# Trying side-chain changes on a minibinder against LptC

The target was the LPS export ABC transporter periplasmic protein LptC from Mucilaginibacter.

Target sequence: MKPLLFLSVFALILFGCNHGTKHAEANLDELTNHLKPGKHNYLAVFEKDSAKLTLDIGTYGKISGQMSVKYSDTSTVERQATDGTLMKAEFKGDTLRADYSFSSGPSGQNKYVNPVAFLHKGDTLIMGYGRVLNYLGRNYFDPATPIGFEKSKFRFVPVK

Starting binder, 78 residues: MLELIREGDNSWRVDVGGLRVEVELDPELGILEISIYDENGEEVAPPTEVAIEDAEEISDADILDYVRFALFAWRLLF

Backbone model:
């Protein structure tokens, strides 16, 4: 029963098509109104790990971002901290989706890309969790399984 | 430094930070599955699935790279 991967790809296409460009354009303005244009800074702490997130919202809704994560326990990661950029950042409904691109390894030579999702709830951004697939060195959320937010590790609150 | 321990023709283990990482290759499907277990034997995240274009040519270094991908995904998201 291995053709299910192709069905997942088609489901993603159908979601895009079924929303319609006319609703997407109107919702794009509403989606950028979740966060006003300008710079937004956030902090999240979970146990002894922490993350800083900066989003820069353009006047027409273009989103760029940077995230740094500090890991208190380095036994399972190559470096105590990662610093990276949010690529392809966009809201889908109340969820900001992006690719988190960062470098690691002894001299920073290993490049990693992880999928990230942030549920915008109130003035916070709740980082989602889910099953991750890898193809050709790119990580992405498995579209056949939902992204969860209820037991989120990082919950980002606004800071100065 | 991660140490890759071979457990069979298509299976490996990495013990790191009190975790047990199990790696299994299905060479017919070209799929590498990576599961991370805590000290109690419970999965800390859903298994990571890696599509491998050339399963016959996969190296120990490639497997360790995919293990690092899975560990970073777990640490970031869970």
């Amino acid at each position: 029963m291995k053709p299910l991967l192709f069905l997942s790809v088609f489901a993603l296409i159908l979601f895009g098509c079924n929303h319609g460009t006319k609703h997407a354009e109107a919702n794009l303005d509403e989606l950028t109104n979740h966060l006003k244009p300008g710079k937004h800074n956030y902090l999240a702490v979970f146990e002894k790990d922490s993350a800083k997130l900066t989003l820069d919202i353009g006047t027409y809704g273009k989103i760029s971002g940077q995230m740094s994560v500090k890991y208190s326990d380095t036994s399972t990661v190559e470096r105590q901290a990662t610093d990276g950029t949010l690529m392809k950042a966009e809201f889908k409904g109340d969820t900001l989706r992006a690719d988190y691109s960062f470098s690691s390894g002894p001299s920073g030579q290993n490049k990693y890309v992880n999928p990230v999702a942030f549920l915008h709830k109130g003035d916070t951004l709740i980082m989602g969790y889910g099953r991750v697939l890898n193809y050709l060195g790119r990580n992405y959320f498995d579209p056949a399984t939902p992204i969860g937010f209820e037991k989120s590790k990082f919950r980002f609150v606004p800071v100065k | 430094m991660l140490e890759l321990i071979r457990e069979g023709d298509n299976s490996w283990r990495v013990d790191v930070g009190g975790l047990r990482v199990e790696v299994e290759l299905d060479p017919e499907l070209g799929i590498l599955e990576i599961s991370i277990y805590d000290e109690n034997g419970e999965e800390v995240a859903p298994p990571t699935e890696v599509a491998i274009e050339d399963a016959e040519e996969i190296s120990d270094a490639d497997i360790l790279d995919y293990v690092r991908f899975a560990l970073f995904a777990w640490r970031l998201l869970f």

All structures and binding outcomes here were predicted by computer, and none came from an experiment.

## Trial 1: Pro46→Thr

The Pro46→Thr variant was a drop, predicted to bind far worse than the starting design. In this binder loop, threonine still lay against the target's Arg131 and added a hydrogen bond to the Gly130 backbone, but the binder's neighbouring Pro47 lost its backbone bond to Arg131. Proline's rigidity may have held the loop in shape.

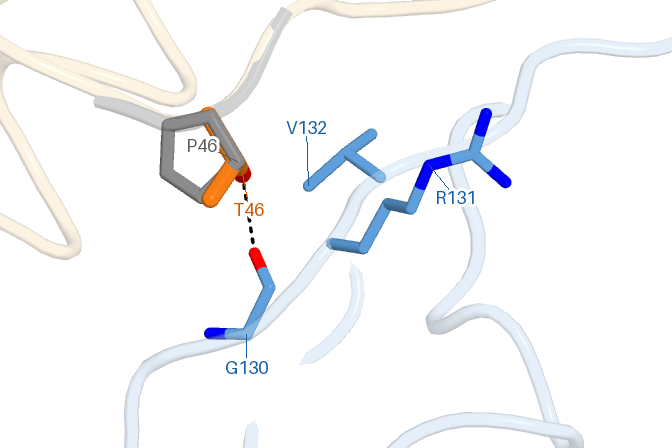
Pro46→Thr near the target's Gly130, Arg131 and Val132, with the old side chain gray, the new one orange and target residues blue. Only one of the repeated predictions is pictured each time, with dashes for its possible hydrogen bonds; the description keeps to bonds found in a majority of the models.

## Trial 2: Arg75→Phe

In the calculations, Arg75→Phe weakened binding sharply. From the binder's helix, arginine had formed a salt bridge with the target's Asp49, hydrogen-bonded to Thr76 and the Asp73 backbone, and rested on Tyr71 and Val77. Phenylalanine only leaned on the target's Lys153, and the binder shifted. The site probably suited a long side chain with a polar tip.

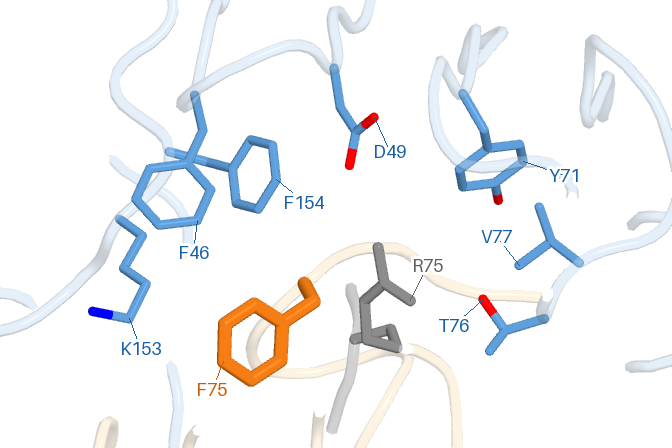
Arg75→Phe with target residues including Asp49, Tyr71, Thr76 and Lys153.

## Trial 3: Ala73→Val, Leu76→Asp, Leu77→Tyr

With Ala73→Val, Leu76→Asp and Leu77→Tyr together in the helix, predicted binding deteriorated badly. Valine gained packing against the target's Val132, while tyrosine kept Leu77's partners and bonded to the target's Pro115 backbone. Aspartate traded Leu76's packing against the target's Tyr100, Asn114 and Met127 for a hydrogen bond to Tyr71. A charge in that largely greasy spot was a plausible culprit, though it was not tested alone.

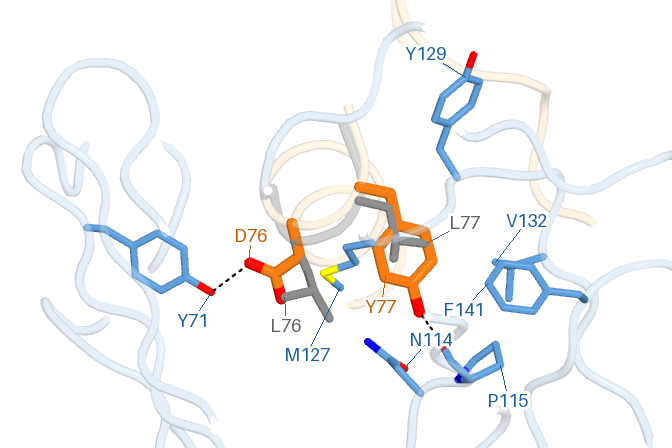
Leu77→Tyr and Leu76→Asp with target residues including Tyr71, Pro115 and Met127.

## Trial 4: Val50→Glu, Ala51→Lys, Ala73→Phe

For Val50→Glu, Ala51→Lys and Ala73→Phe, computed affinity was much lower. Glutamate added a hydrogen bond to the target's Asn134, and phenylalanine reached Asn114, Pro115 and Val132. Lysine, however, lost Ala51's backbone pairing with Asn134 and its contact with Tyr135. Loosening this strand-to-strand joint may have outweighed the gains, but the changes could not be judged separately.

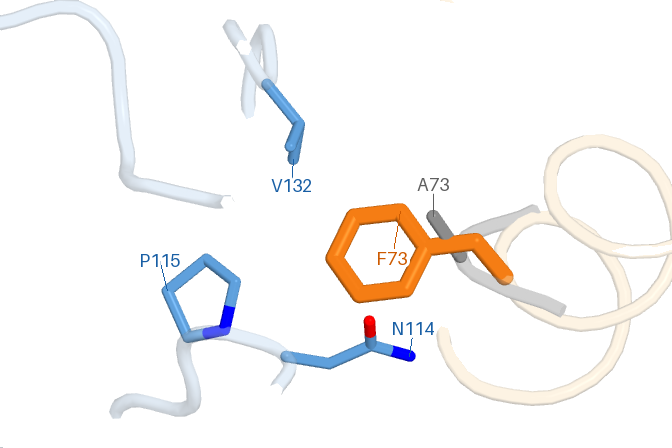
Ala73→Phe beside the target's Asn114, Pro115 and Val132.

## Trial 5: Phe78→Glu

Phe78→Glu, placed in the starting design, shifted predicted binding very unfavorably. The binder's last residue had lain against the target's Tyr129 and Gly130, and with glutamate there, no reliable binding arrangement emerged. A charged side chain was presumably a poor substitute for a ring on that loop.

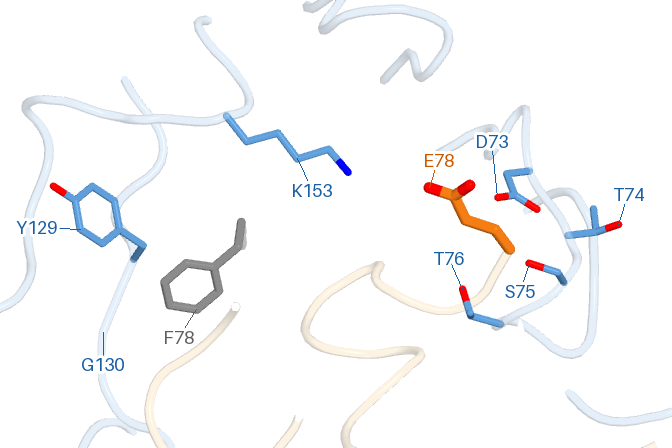
Phe78→Glu, overlaid on the earlier design's pose, with target residues including Tyr129, Gly130 and Lys153.

## Trial 6: Leu77→Glu

Next came Leu77→Glu, which hurt predicted binding severely. The binder's leucine had sat against the target's Met127, Tyr129 and Phe141, and the variant could not be placed with confidence. That hydrophobic patch likely offered nothing to repay stripping water from a carboxylate.

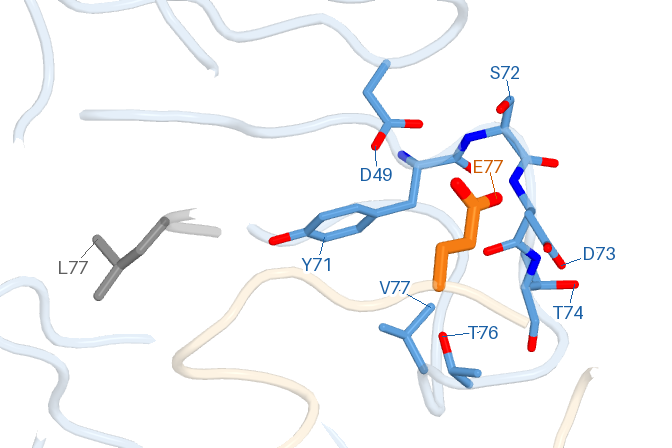
Leu77→Glu, overlaid on the earlier design's pose, with target residues including Asp49, Tyr71 and Val77.

## Trial 7: Gly30→Asp, Thr48→Val, Phe78→Tyr

The variant with Gly30→Asp, Thr48→Val and Phe78→Tyr was a keeper, predicted to bind better, and became the current lead. Binder position 30 made no lasting target contact either way. Valine settled against the target's Val132, which threonine had only grazed. Tyrosine kept a ring on the target's Tyr129 and added a hydrogen bond to the Gly130 backbone. Either new contact could have helped, but no change was isolated.

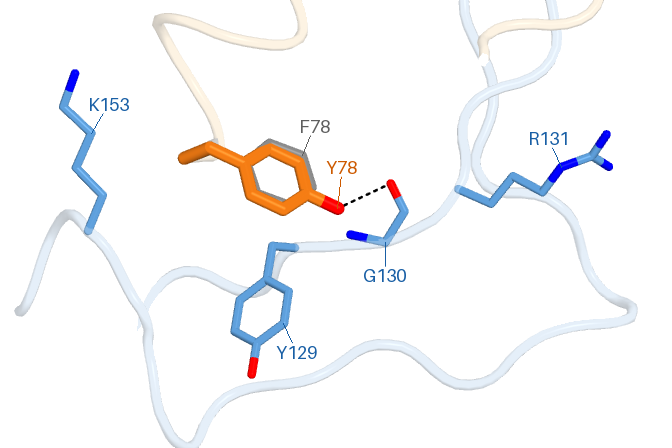
Phe78→Tyr near the target's Tyr129, Gly130, Arg131 and Lys153.

## Trial 8: Leu76→Tyr

Leu76→Tyr was predicted to weaken binding greatly. In the current lead, leucine fitted against the target's Asn114 and Met127, whereas the tyrosine variant gave no trustworthy pose. Together with the earlier aspartate, this suggested a site that preferred a nonpolar side chain of moderate size.

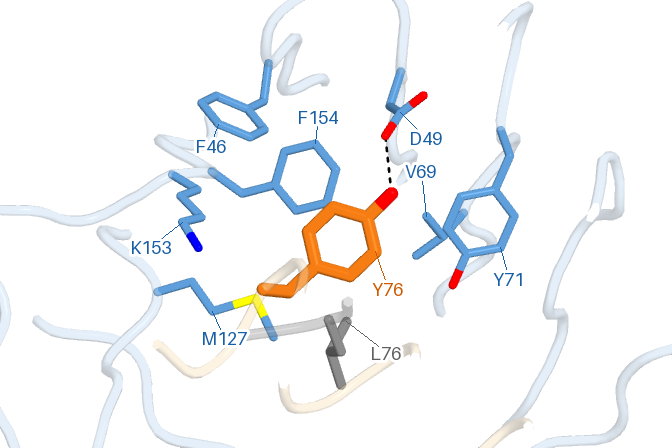
Leu76→Tyr with target residues including Val69, Tyr71 and Met127.

## Trial 9: Gly17→Ser

With Gly17→Ser, predicted binding stayed about level, and the change was not kept. Glycine in this binder loop had just brushed the target's Ser75 and Thr76. Serine hydrogen-bonded to Ser75, while the binder's Phe72 lost touch with the target's Thr82. The new bond may have been worth little more than bonding to water.

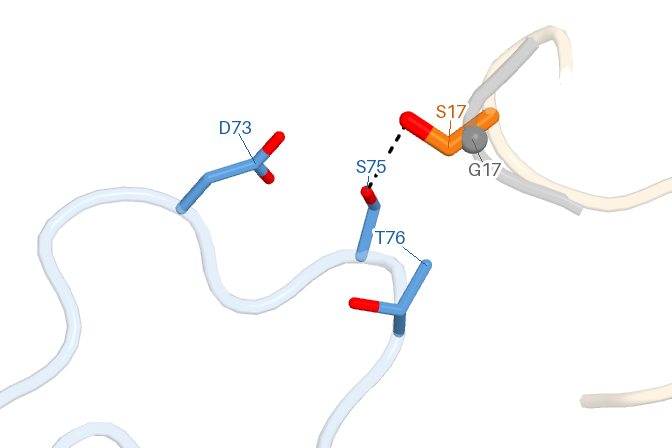
Gly17→Ser beside the target's Asp73, Ser75 and Thr76.

## Trial 10: Glu49→Asp, Ala73→His, Tyr78→Phe

After Glu49→Asp, Ala73→His and Tyr78→Phe, modelled affinity was far below the current lead's. Aspartate preserved the salt bridge to the target's Arg131 and the strand pairing, and phenylalanine gave up the bond to Gly130. Histidine pressed against the target's Val132 and Phe141, while the binder's Leu76 and Leu77 lost their respective contacts with Asn114 and Phe141. Crowding at position 73 was one possible explanation.

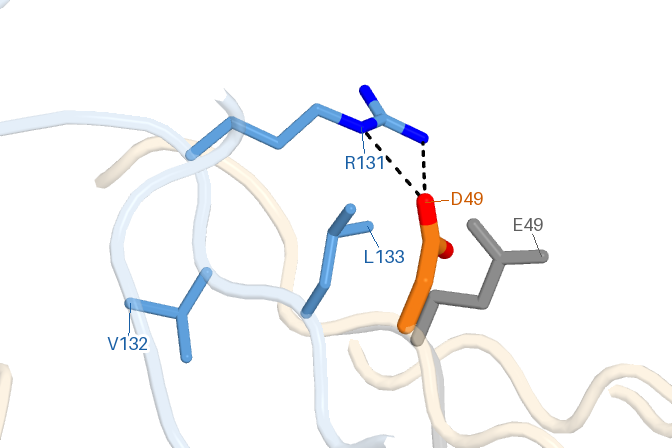
Glu49→Asp beside the target's Arg131, Val132 and Leu133.

## Trial 11: Ala51→Phe

Ala51→Phe shifted predicted binding favorably and was carried into the current lead. Like alanine, phenylalanine paired its backbone with the target's Asn134 and touched Tyr135, but it also covered Leu133. The ring probably buried more hydrophobic surface while preserving the strand pairing lost in the lysine variant.

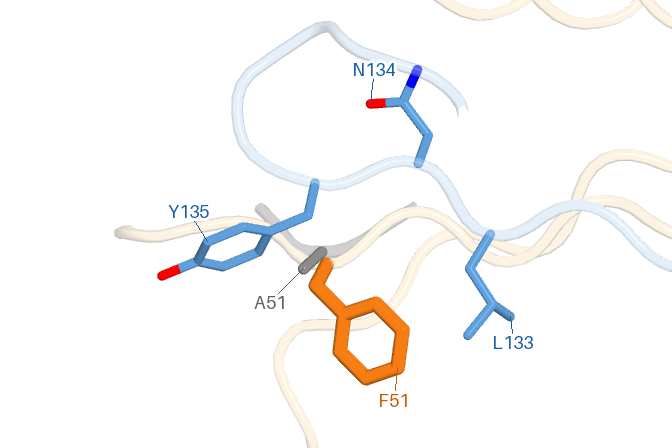
Ala51→Phe next to the target's Leu133, Asn134 and Tyr135.

## Trial 12: Val16→Leu, Trp74→Leu, Tyr78→Met

Then came Val16→Leu, Trp74→Leu and Tyr78→Met, which damaged predicted binding heavily. The binder's Val16 and Trp74 had both rested on the target's Thr76, and Tyr78 had held Tyr129 and Gly130. No dependable pose remained to apportion blame, but simply staying hydrophobic was apparently not enough.

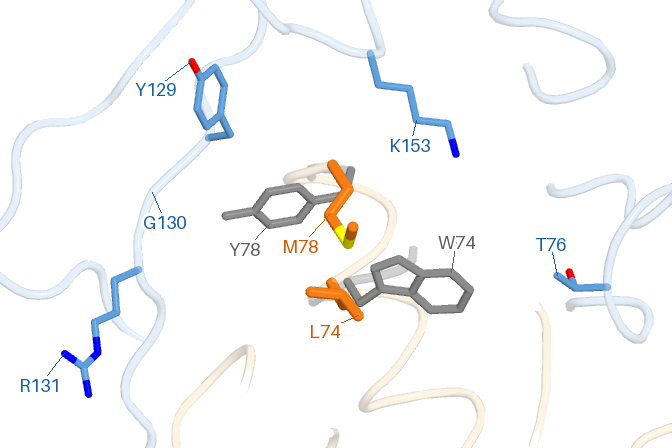
Tyr78→Met and Trp74→Leu with target residues including Thr76, Tyr129 and Gly130.

## Trial 13: Trp74→Gln

The Trp74→Gln variant was dropped, with plainly weaker predicted binding. Tryptophan had reached from the binder's helix to the target's Thr76, whereas glutamine made no persistent contact. The broad ring seemed to supply packing that a slimmer side chain could not.

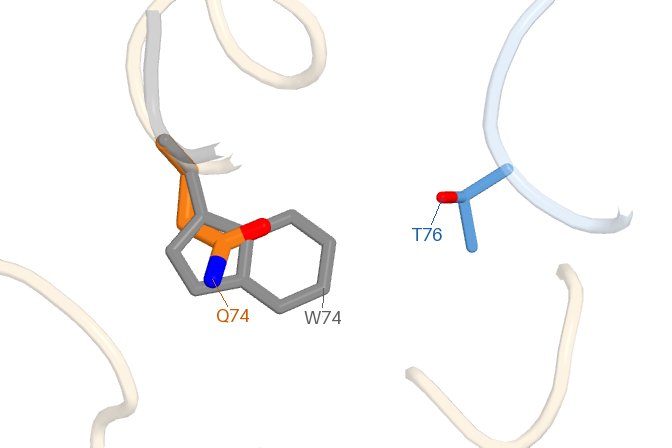
Trp74→Gln near the target's Thr76.

## Trial 14: Leu71→His, Arg75→Ile, Leu76→His

Together, Leu71→His, Arg75→Ile and Leu76→His were predicted to weaken binding drastically. Binder position 71 stayed marginal to the interface. Isoleucine lost arginine's salt bridge to the target's Asp49 and its bonds to Asp73 and Thr76. His76 left the target's Met127 and hydrogen-bonded to Tyr71, Thr82 and Asn114. Those new bonds did not rescue the combination, consistent with the earlier losses at binder positions 75 and 76.

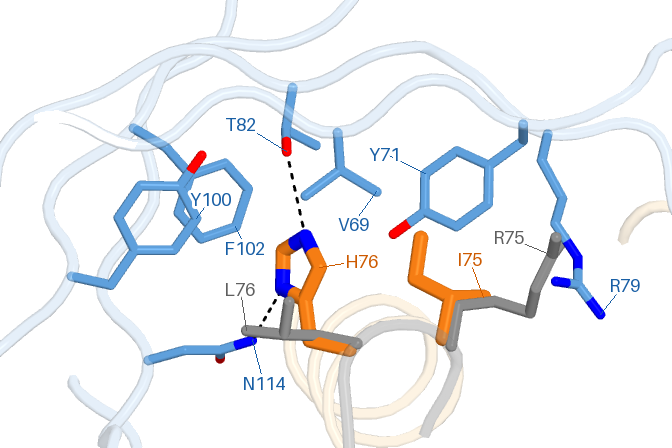
Leu76→His and Arg75→Ile with target residues including Tyr71, Thr82 and Asn114.

## Trial 15: Phe72→Tyr

With Phe72→Tyr, predicted binding remained essentially unchanged, so phenylalanine stayed. Both rings nestled against the target's Val77, Phe102, Ser104 and Tyr112. Tyrosine added packing and hydrogen-bonded to Ser104 and the backbone of Glu78 and Arg79. The cost of burying its hydroxyl may have cancelled those gains.

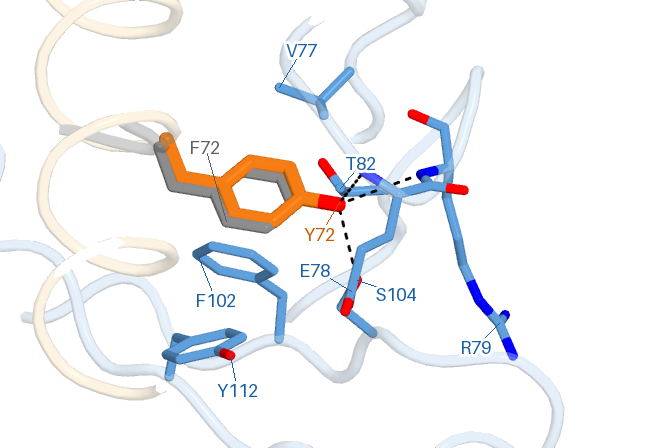
Phe72→Tyr with target residues including Glu78, Arg79, Phe102 and Ser104.

## Trial 16: Tyr66→Phe

For Tyr66→Phe, computed affinity was similar to the current lead's, and the change was set aside. Tyrosine on the binder's helix had leaned on the target's Asn134, which phenylalanine hardly reached. That contact seemed dispensable, although small gains elsewhere could have masked its loss.

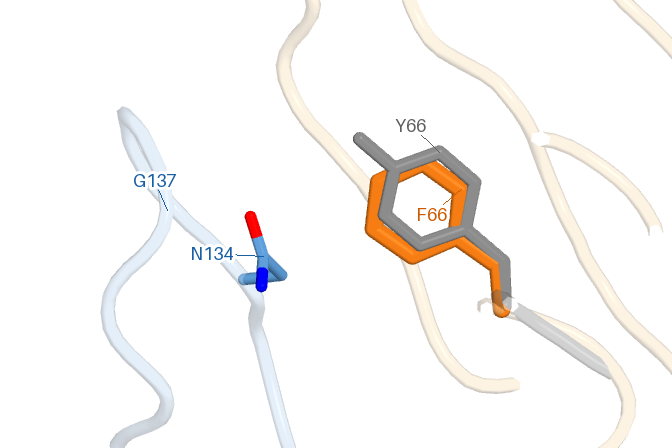
Tyr66→Phe near the target's Asn134 and Gly137.

## Trial 17: Phe69→Gln

Phe69→Gln moved predicted binding in a favorable direction and joined the current lead. Glutamine retained the packing against the target's Tyr112 and Gly137 and the backbone bond to Asn139, and added a hydrogen bond to Asn134. The binder's Asp65 and Phe72 gained bonds to the target's Tyr112 and Asn114 respectively, although Arg75 lost those to Asp73 and Thr76. An amide probably matched this partly polar surface better and let the helix reseat.

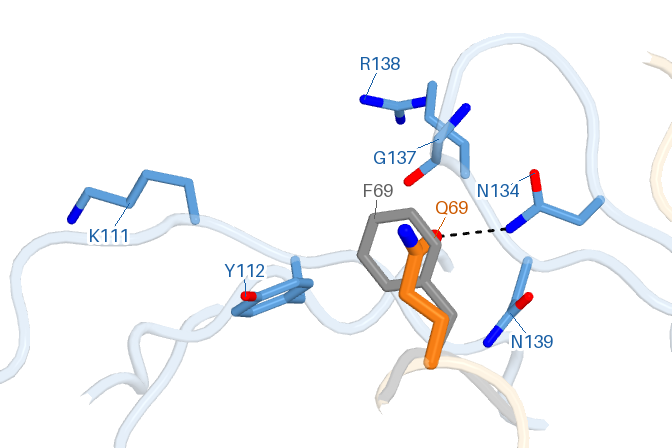
Phe69→Gln with target residues including Tyr112, Asn134, Gly137 and Asn139.

## Trial 18: Glu49→Lys

Reversing a charge with Glu49→Lys made no real difference to predicted binding, and glutamate was retained. The salt bridge and packing with the target's Arg131 disappeared, but the backbone pairing with Asn134 survived. The backbone therefore seemed to matter more than the charge at this binder position.

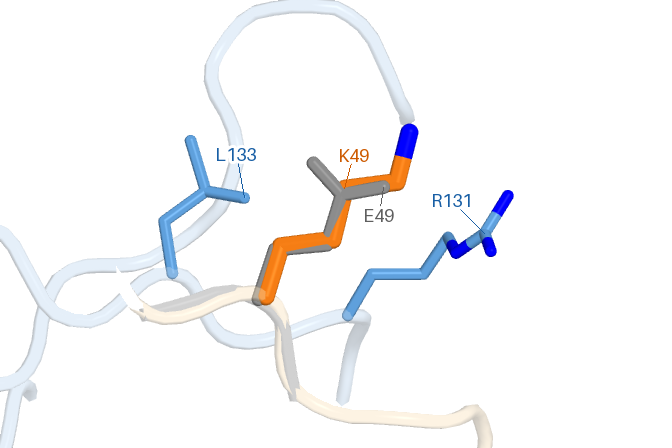
Glu49→Lys near the target's Arg131 and Leu133.

## Trial 19: Phe72→His

The Phe72→His variant brought neither gain nor loss in predicted binding and was not adopted. Histidine kept the packing against the target's Val77, Phe102 and Tyr112 and turned the Ser104 contact into a hydrogen bond. As with tyrosine, a flat ring appeared sufficient.

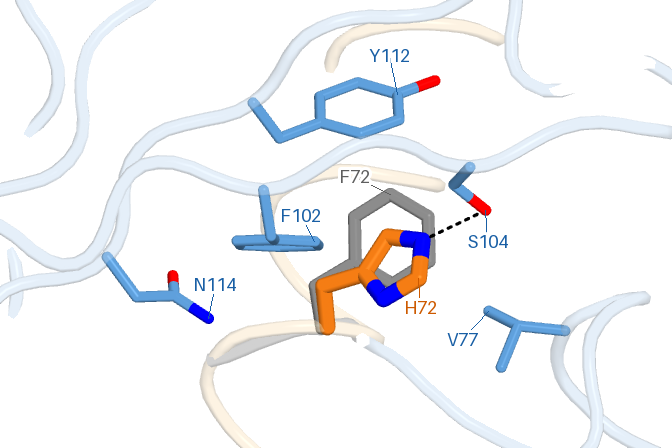
Phe72→His among the target's Val77, Phe102, Ser104, Tyr112 and Asn114.

## The final design and what the target wanted

The best design came from trial 17 and carried Gly30→Asp, Thr48→Val, Ala51→Phe, Phe69→Gln and Phe78→Tyr. It was predicted to bind far better than the start, with a confidently modelled interface.

Final sequence: MLELIREGDNSWRVDVGGLRVEVELDPELDILEISIYDENGEEVAPPVEVFIEDAEEISDADILDYVRQALFAWRLLY

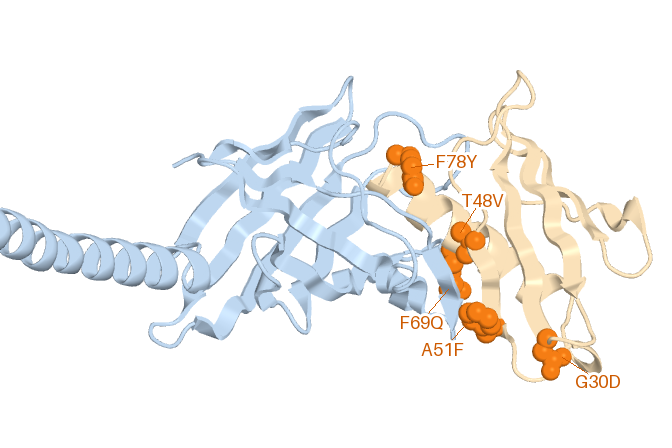
The final complex, with the target pale blue, the binder pale orange and side chains that differ from the start as orange spheres.

The predictions favored a binder strand paired with the target's Asn134 through the backbones of residues 49 and 51, with an aromatic side chain at 51 covering the target's Leu133 and Tyr135. Proline was preferred to threonine at binder position 46, while the charge at 49 was negotiable.

Along the binder's helix, they favored glutamine at 69, a ring at 72, tryptophan at 74, arginine at 75 and leucines at 76 and 77, followed by an aromatic residue at 78 against the target's Tyr129. Tyr78 and Val48 were supported only as part of a joint change.

The things to avoid were acidic residues at binder positions 77 and 78, bulky or polar replacements at 76, and hydrophobic substitutes for Arg75. Every variant that enlarged Ala73 also fared poorly, though always alongside other changes. Extra hydrogen bonds alone were no guarantee of better predicted binding, and the gains came where new contacts were added with the strand pairing and most of the hydrophobic packing intact.